Client: This site on glutaredoxin sets a proline and aromatic rings among charged side chains of both signs. How can a nanobody cover the greasy part while satisfying the charges around it?

The target sequence: MAKVEIYTTPFCPYCERAKALLARKGIAFEEKDAPHGSQARRDAIERSGGRTTVPQIFIDGRAVGGSDDLAALERAGKLDALLTGQSGSP

The starting nanobody: EVQLVESGGGLVQPGGSLTLSCAASGSISSIDGMAWYRQAPGKKRELVAGIFRDGDKFYMDSVKGRFTISRDNAKNSVYLQMNSLRAEDTAVYYCAAGGDGDEYPKYWGQGTLVTVSS

Folding the sequences together gives this model.
């Protein structure tokens, strides 16, 4: 089972979109409140390699990107394998 | 540049309905998501609902089941149907849209006032 972390803020439509996608797939995730100027925001910037916005999504510690990146993985049929810890055939 | 213009606000009795509209114009080809926020006097602005070009939508718990968001891509417009209005829904409602990956929408309308009062 993959470990999913998402950095968010209140009032963030793309954050709500990303969380809704994960919830529809039944995936537990750790939400980290990352307002501007917080340590969590600095952590998200560092872990993503310099991306300054939220949401920032990590699956098994790997940066996936934001809401659009997560949605693209789902449209491509690649998200389920990442979330189950599979990166290919069982 | 994007311009957002809200309309449809007004005075309504508790239990009533209103439809808000938000028309977008300008350099709108990059706009994916549009959302409604509201701000009551003396309170923080809060997210209400949002909709994306692919039809994904969300509602915050405070309005779920009472409000419906929809969009008309040909008119570049988003609508918020508000039913079963209550006094706590009184606020200035803002339409907002952002660039890719922005947590805080970049473009905002000037707001339309909704007053729910007997």

Consultant: We can weigh each mutant against the working design, meaning the best one so far. All structures and binding changes here come from a computational model of the interface, not from measurement. Residues are numbered sequentially along each chain, without an antibody numbering scheme, and substitutions are always in the binder.

Client: What does Phe52→Gln in CDR2 do?

Consultant: The calculation strongly disfavors it. Phe52 lies against the target's Pro13, Tyr14 and Arg17, and with glutamine the binder cannot be placed reliably. A flexible polar amide is probably a poor replacement for that broad nonpolar ring.

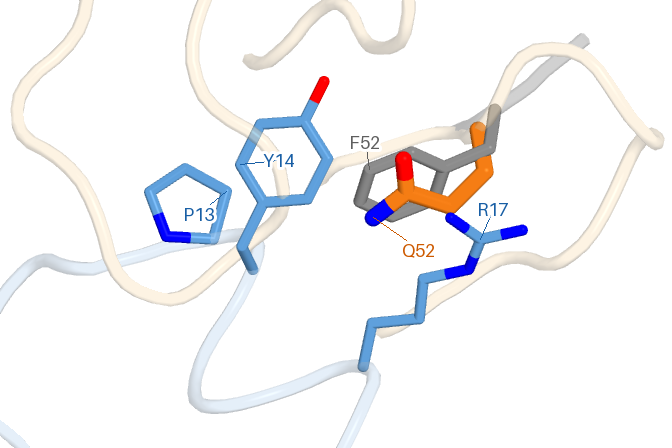
Phe52→Gln overlaid on the earlier pose, with the old side chain gray, the new one orange, and target Pro13, Tyr14 and Arg17 blue. In every panel, a dashed line is a polar contact in that particular model; a bond that most other predictions lack is treated as absent in the text.

Client: And Pro105→Ile in CDR3?

Consultant: It comes out about even, so proline stays. Either side chain only grazes the target's Pro13. Binder Ala35 loses its contact with that proline, at no evident cost.

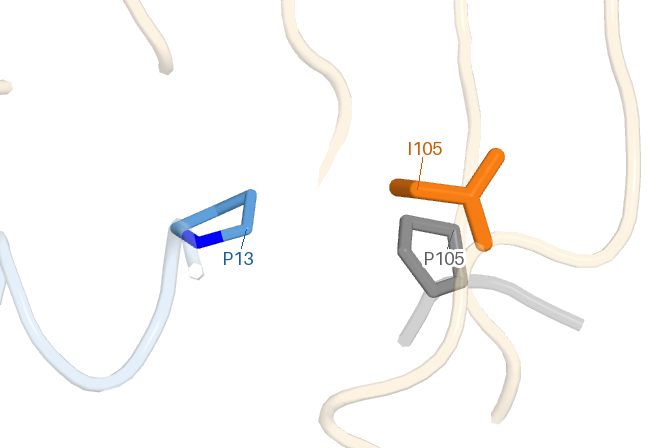
Pro105→Ile beside target Pro13.

Client: How about Phe52→Met/Asp54→Ile/Glu103→Gln, across CDR2 and CDR3?

Consultant: That mutant is heavily disfavored and has no dependable pose. Along with the ring, it removes two acids: Asp54, which pairs with target Arg17, and Glu103, which pairs with target Arg41. Neither replacement can form a salt bridge, but the three effects cannot be separated.

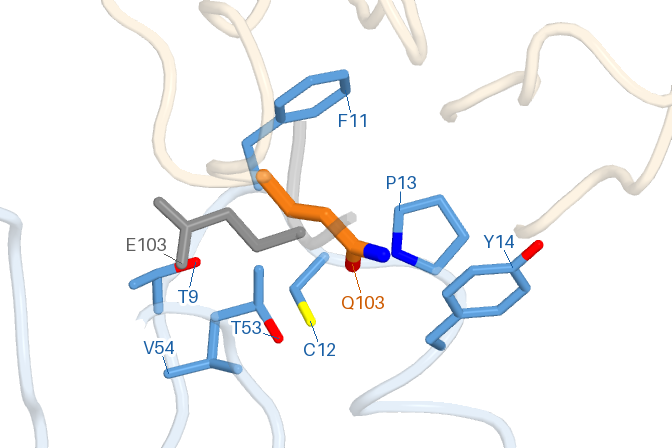
Glu103→Gln with target residues including Cys12, Thr53 and Val54.

Client: What about Phe52→Tyr/Glu103→Thr?

Consultant: It is disfavored, and its placement is uncertain. Tyrosine keeps the ring but adds a hydroxyl near a largely nonpolar patch, while threonine lacks the reach and charge that served target Arg41. Either could be responsible.

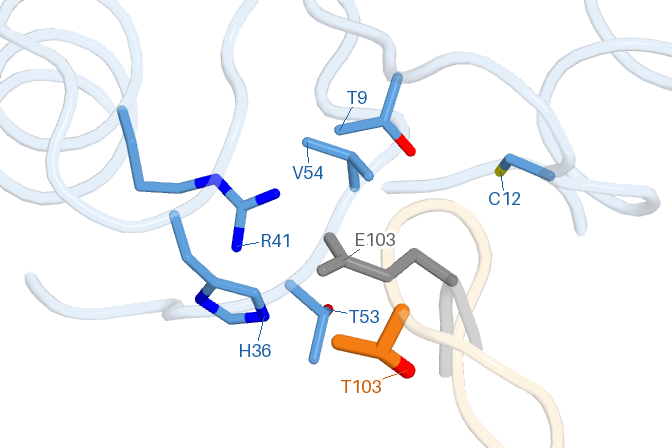
Glu103→Thr overlaid on the earlier pose, near target His36, Arg41 and Val54.

Client: Suppose we take Phe58→Gly/Asp102→Ser, in the same two loops.

Consultant: The calculation disfavors that by a wide margin, and no clear binding mode emerges. Phe58 covers the target's Pro13 and Glu16, whereas Asp102 only brushes its Tyr14 and Val54. Deleting the ring seems the likelier cause, though this pair doesn't isolate it.

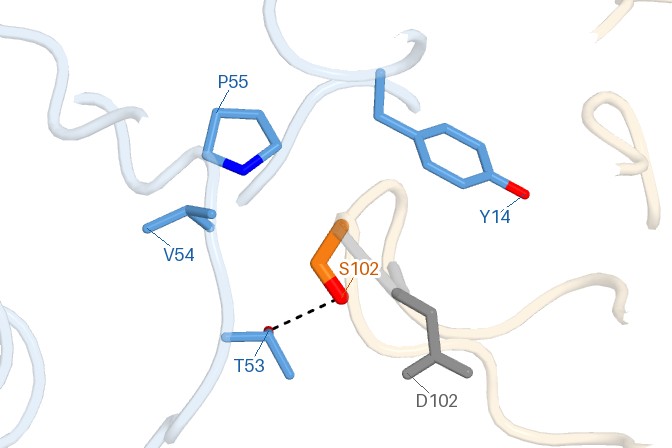
Asp102→Ser with target Tyr14, Thr53, Val54 and Pro55.

Client: Where does Phe52→Ile/Pro105→Ala land?

Consultant: It is sharply disfavored, with no convincing placement. Position 105 has already tolerated one substitution, so suspicion falls on 52. Isoleucine is nonpolar, but its branched shape may not cover target Pro13 and Tyr14 as a flat ring does.

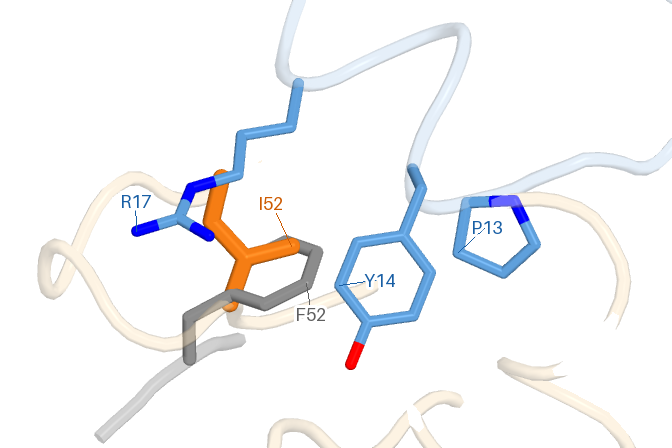
Phe52→Ile overlaid on the earlier pose, with target Pro13, Tyr14 and Arg17.

Client: What happens with Asp56→Arg/Gly99→Ala, in CDR2 and CDR3?

Consultant: It is strongly disfavored, leaving no trustworthy pose. Asp56 forms a salt bridge with target Arg17, so arginine plausibly turns attraction into repulsion. Gly99 hardly meets target Tyr14, but an added methyl could also disturb its loop.

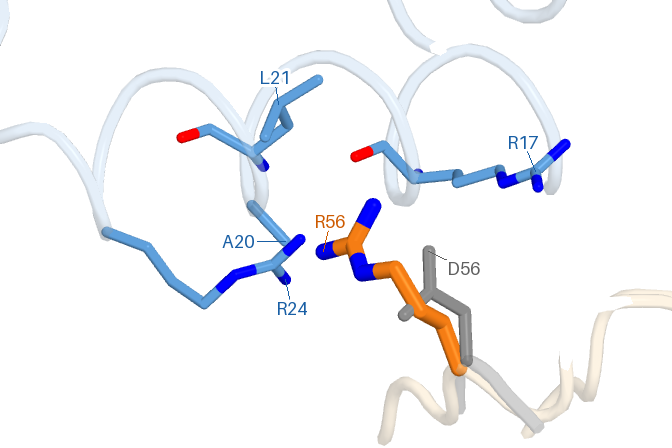
Asp56→Arg overlaid on the earlier pose, near target Arg17, Ala20, Leu21 and Arg24.

Client: And Asp56→Pro by itself?

Consultant: The calculation disfavors it, and the pose is unresolved. Proline cannot pair with target Arg17, and it also constrains the backbone, so the cost could come from charge, loop shape or both.

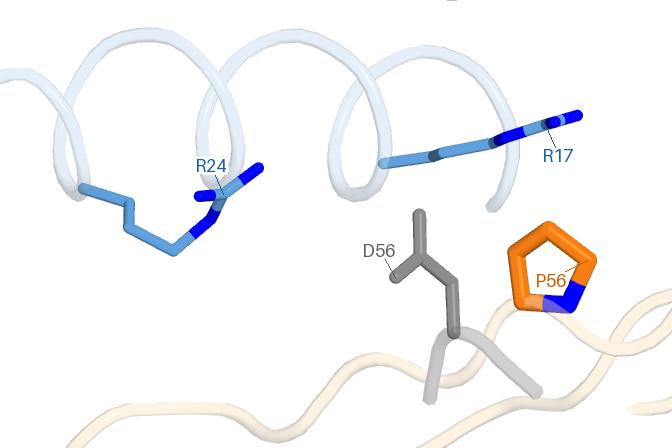
Asp56→Pro with target Arg17 and Arg24.

Client: What does Gly101→Tyr do in CDR3?

Consultant: The result is neutral, and glycine is kept. Glycine skims the target's Thr53 and Val54, whereas tyrosine rests against its Tyr14. Binder Glu103 gains a hydrogen bond to the backbone of target His36, but framework Leu47 comes away from target Phe11. The gains and the loss may cancel.

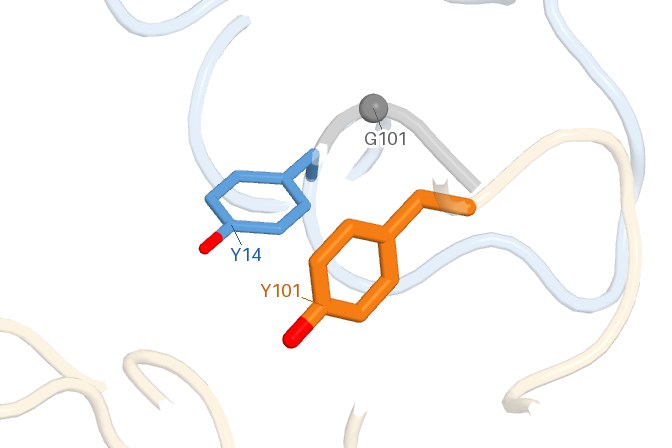
Gly101→Tyr beside target Tyr14, with the old binder overlaid on the new pose.

Client: How does its neighbor Asp100→Arg fare?

Consultant: It is favored and becomes the working design. The aspartate has no lasting partner, while arginine forms a salt bridge with target Asp68, suggesting that a long, positive side chain suits this acidic spot. Binder Tyr104 also gains packing and a hydrogen bond with target Thr9.

There is a price. The binder gives up the salt bridge from Asp32 to target Arg17, the backbone hydrogen bond from Gly33 to target Tyr14, and Ala35's contact with target Pro13.

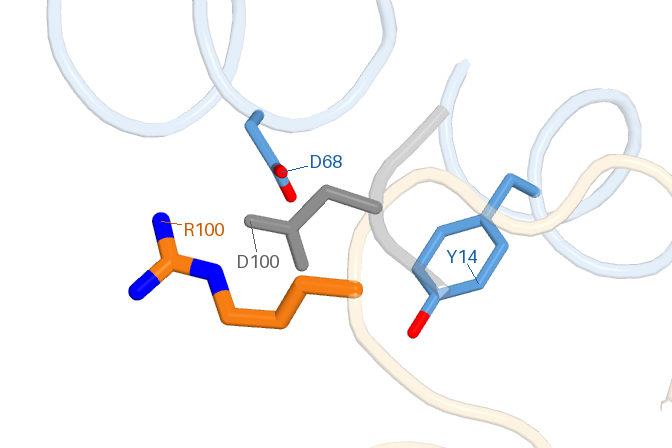
Asp100→Arg with target Tyr14 and Asp68.

Client: On that background, what about Phe58→Asn?

Consultant: That is heavily disfavored. Where the ring presses on target Pro13 and Glu16, asparagine makes only glancing contact. Framework Met60 also leaves target Glu16, and binder Glu103 and Tyr104 lose their packing against target Thr9. This substitution isolates position 58, where a small polar group apparently cannot supply the surface needed.

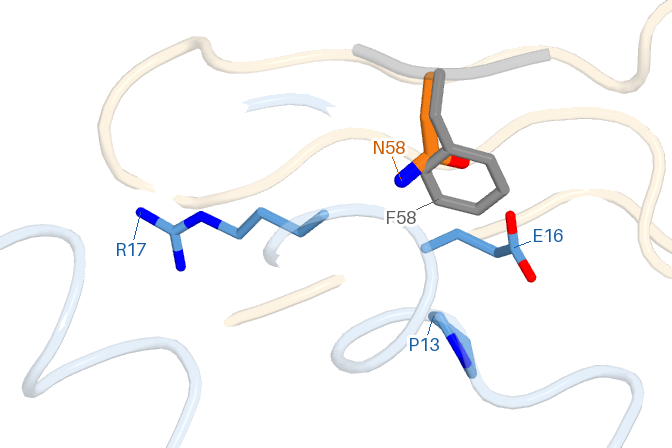
Phe58→Asn with target Pro13, Glu16 and Arg17.

Client: And Gly98→Leu/Tyr104→Asp, both in CDR3?

Consultant: The calculation favors the pair, so both join Arg100 in the working design. Gly98 scarcely reaches target Tyr14, but leucine settles against both that ring and target Pro13. Asp104 has no stable contact, surrendering the tyrosine's hold on target Thr9 and Phe11. Binder Glu103 and Pro105 also lose packing with target Thr9 and Pro13, respectively. Better cover of the nonpolar patch may outweigh these losses, but neither substitution appears alone.

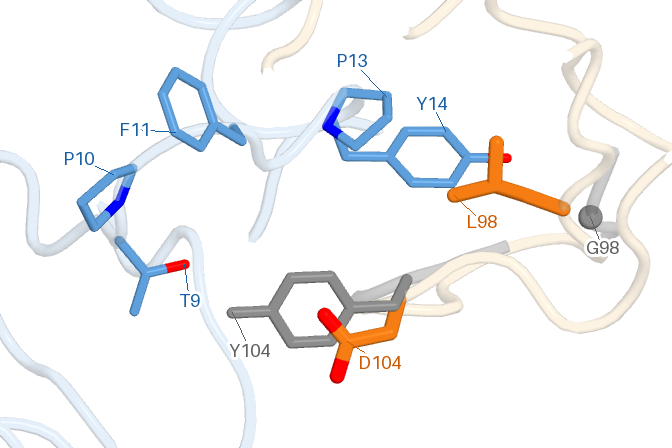
Gly98→Leu/Tyr104→Asp with target Thr9, Phe11, Pro13 and Tyr14.

Client: What comes of Asp32→Asn/Gly33→Val/Glu103→Asp, in CDR1 and CDR3?

Consultant: This mutant is favored, and all three substitutions carry forward. Asn32 keeps the aspartate's hydrogen bond to target Tyr14 while removing a negative charge near target Asp68. Val33 nestles against target Pro13 and Tyr14, where glycine offers almost nothing. Asp103, though shorter, retains the salt bridge to target Arg41, the packing against target Thr53 and Val54, and a hydrogen bond to that valine's backbone.

Elsewhere, binder Tyr37 gains packing with target Phe11, the Gly101 backbone hydrogen-bonds to target Tyr14, and Asp104 hydrogen-bonds to target His36. Binder Glu46 leaves target Phe11, and target Tyr14 loses its packing with Leu98 and its hydrogen bond with the Gly99 backbone. Less repulsion and fuller packing are both plausible reasons, and the credit cannot be divided.

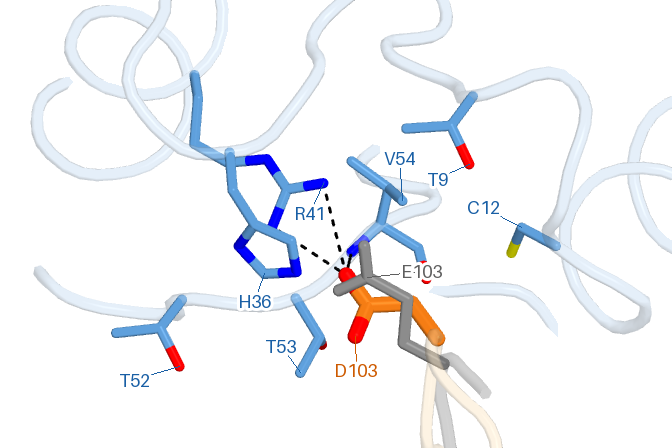
Glu103→Asp with target residues including His36, Arg41, Thr53 and Val54.

Client: How about Arg100→Gly/Gly101→Ala?

Consultant: It is disfavored by a large margin. The salt bridge to target Asp68 disappears. Gly100 now supplies a backbone hydrogen bond to target Tyr14, while Ala101 merely brushes that residue and target Thr53. Binder Asp103 also loses its hydrogen bond to target Val54. This fits a useful role for Arg100, although the alanine may share the blame.

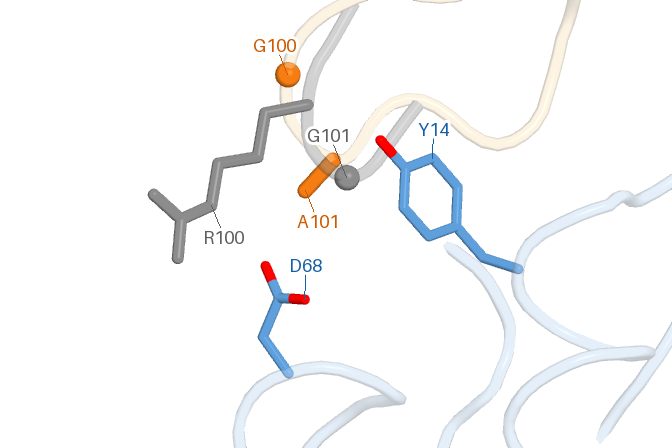
Arg100→Gly/Gly101→Ala with target Tyr14 and Asp68.

Client: Suppose we make Phe52→Trp/Arg100→Val/Asp103→Leu.

Consultant: The calculation strongly disfavors it and settles on no reliable arrangement. Nonpolar side chains replace the partners of target Asp68 and Arg41, and a larger ring must fit beside target Pro13 and Tyr14. Lost charge pairing or crowding could each explain the result.

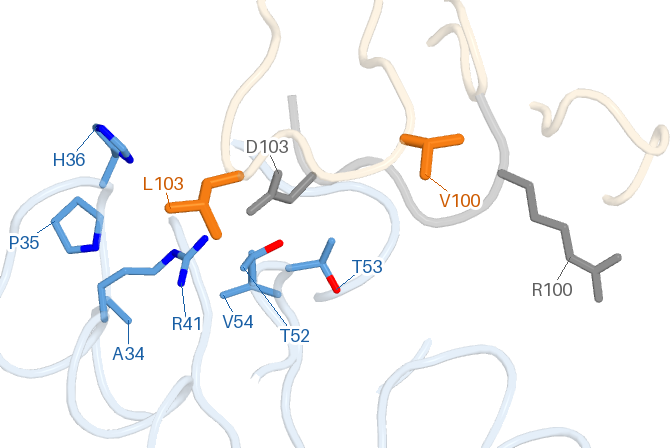
Arg100→Val/Asp103→Leu with target residues including His36, Arg41, Thr53 and Val54.

Client: What about Lys57→Thr/Gly101→Asp?

Consultant: That pair is disfavored. Position 57 in CDR2 has no persistent target contact either way. Asp101 only grazes target Thr53 and loses the glycine's backbone hydrogen bond to target Tyr14, though binder Gly99 picks one up. The contacts don't clearly explain the cost.

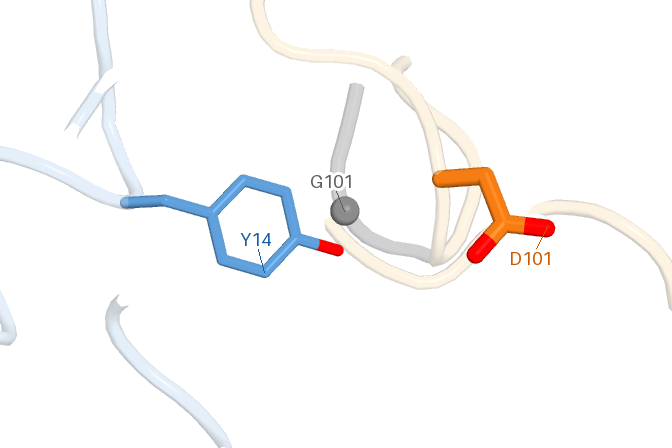
Gly101→Asp beside target Tyr14.

Client: And Phe58→Tyr?

Consultant: It is strongly disfavored. Tyrosine still lies against target Glu16 but no longer covers target Pro13, and binder Met60 loses its contact with that glutamate. Around target Tyr14, binder Leu98 regains packing and the backbone hydrogen bond shifts from Gly101 to Gly99. The added hydroxyl probably displaces the ring, so being aromatic seems insufficient here.

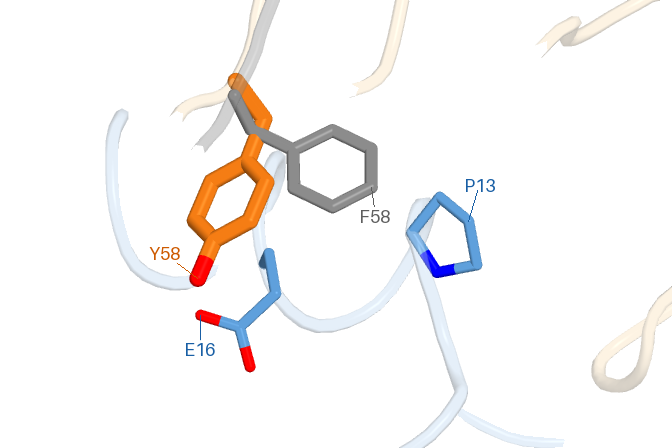
Phe58→Tyr with target Pro13 and Glu16.

Client: Which design comes out best overall?

Consultant: The one carrying Asp32→Asn/Gly33→Val/Gly98→Leu/Asp100→Arg/Glu103→Asp/Tyr104→Asp. The calculation favors it greatly over the start, and its interface is predicted with confidence.

Its sequence: EVQLVESGGGLVQPGGSLTLSCAASGSISSINVMAWYRQAPGKKRELVAGIFRDGDKFYMDSVKGRFTISRDNAKNSVYLQMNSLRAEDTAVYYCAALGRGDDDPKYWGQGTLVTVSS

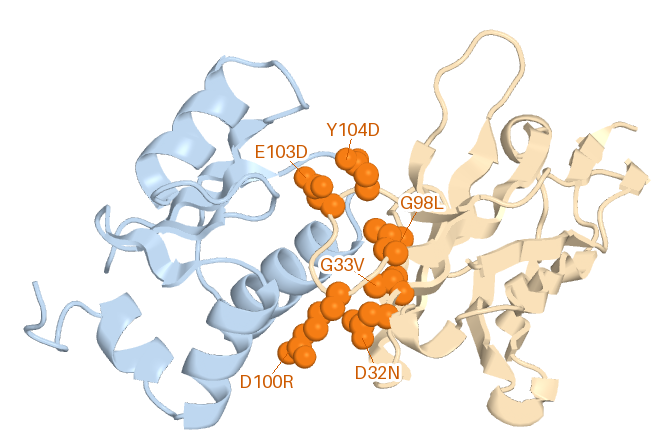
The final complex, with the target pale blue, the binder pale orange, and side chains that differ from the start as orange spheres.

Client: So what does this target want from a binder?

Consultant: The predictions favor close nonpolar cover around the target's Phe11, Pro13 and Tyr14. Binder Phe52 and Phe58 are central, joined by Val33, Leu98 and the framework's Tyr37 and Leu47, with Met60 against target Glu16. Every mutant that replaces either phenylalanine is disfavored, although at 52 only glutamine appears alone.

Around that core, they favor matched charges: Asp54 and Asp56 for target Arg17, Arg100 for target Asp68, and an acid at 103 for target Arg41. Neutral Asn32 and the Gly101 backbone hydrogen-bond to target Tyr14, and Asp104 to target His36.

Added bulk at 101 or 105 brings no predicted gain. For predicted affinity, avoid shrinking the two phenylalanines or adding polar groups to them, and avoid removing or reversing the charges that pair with the target's rim.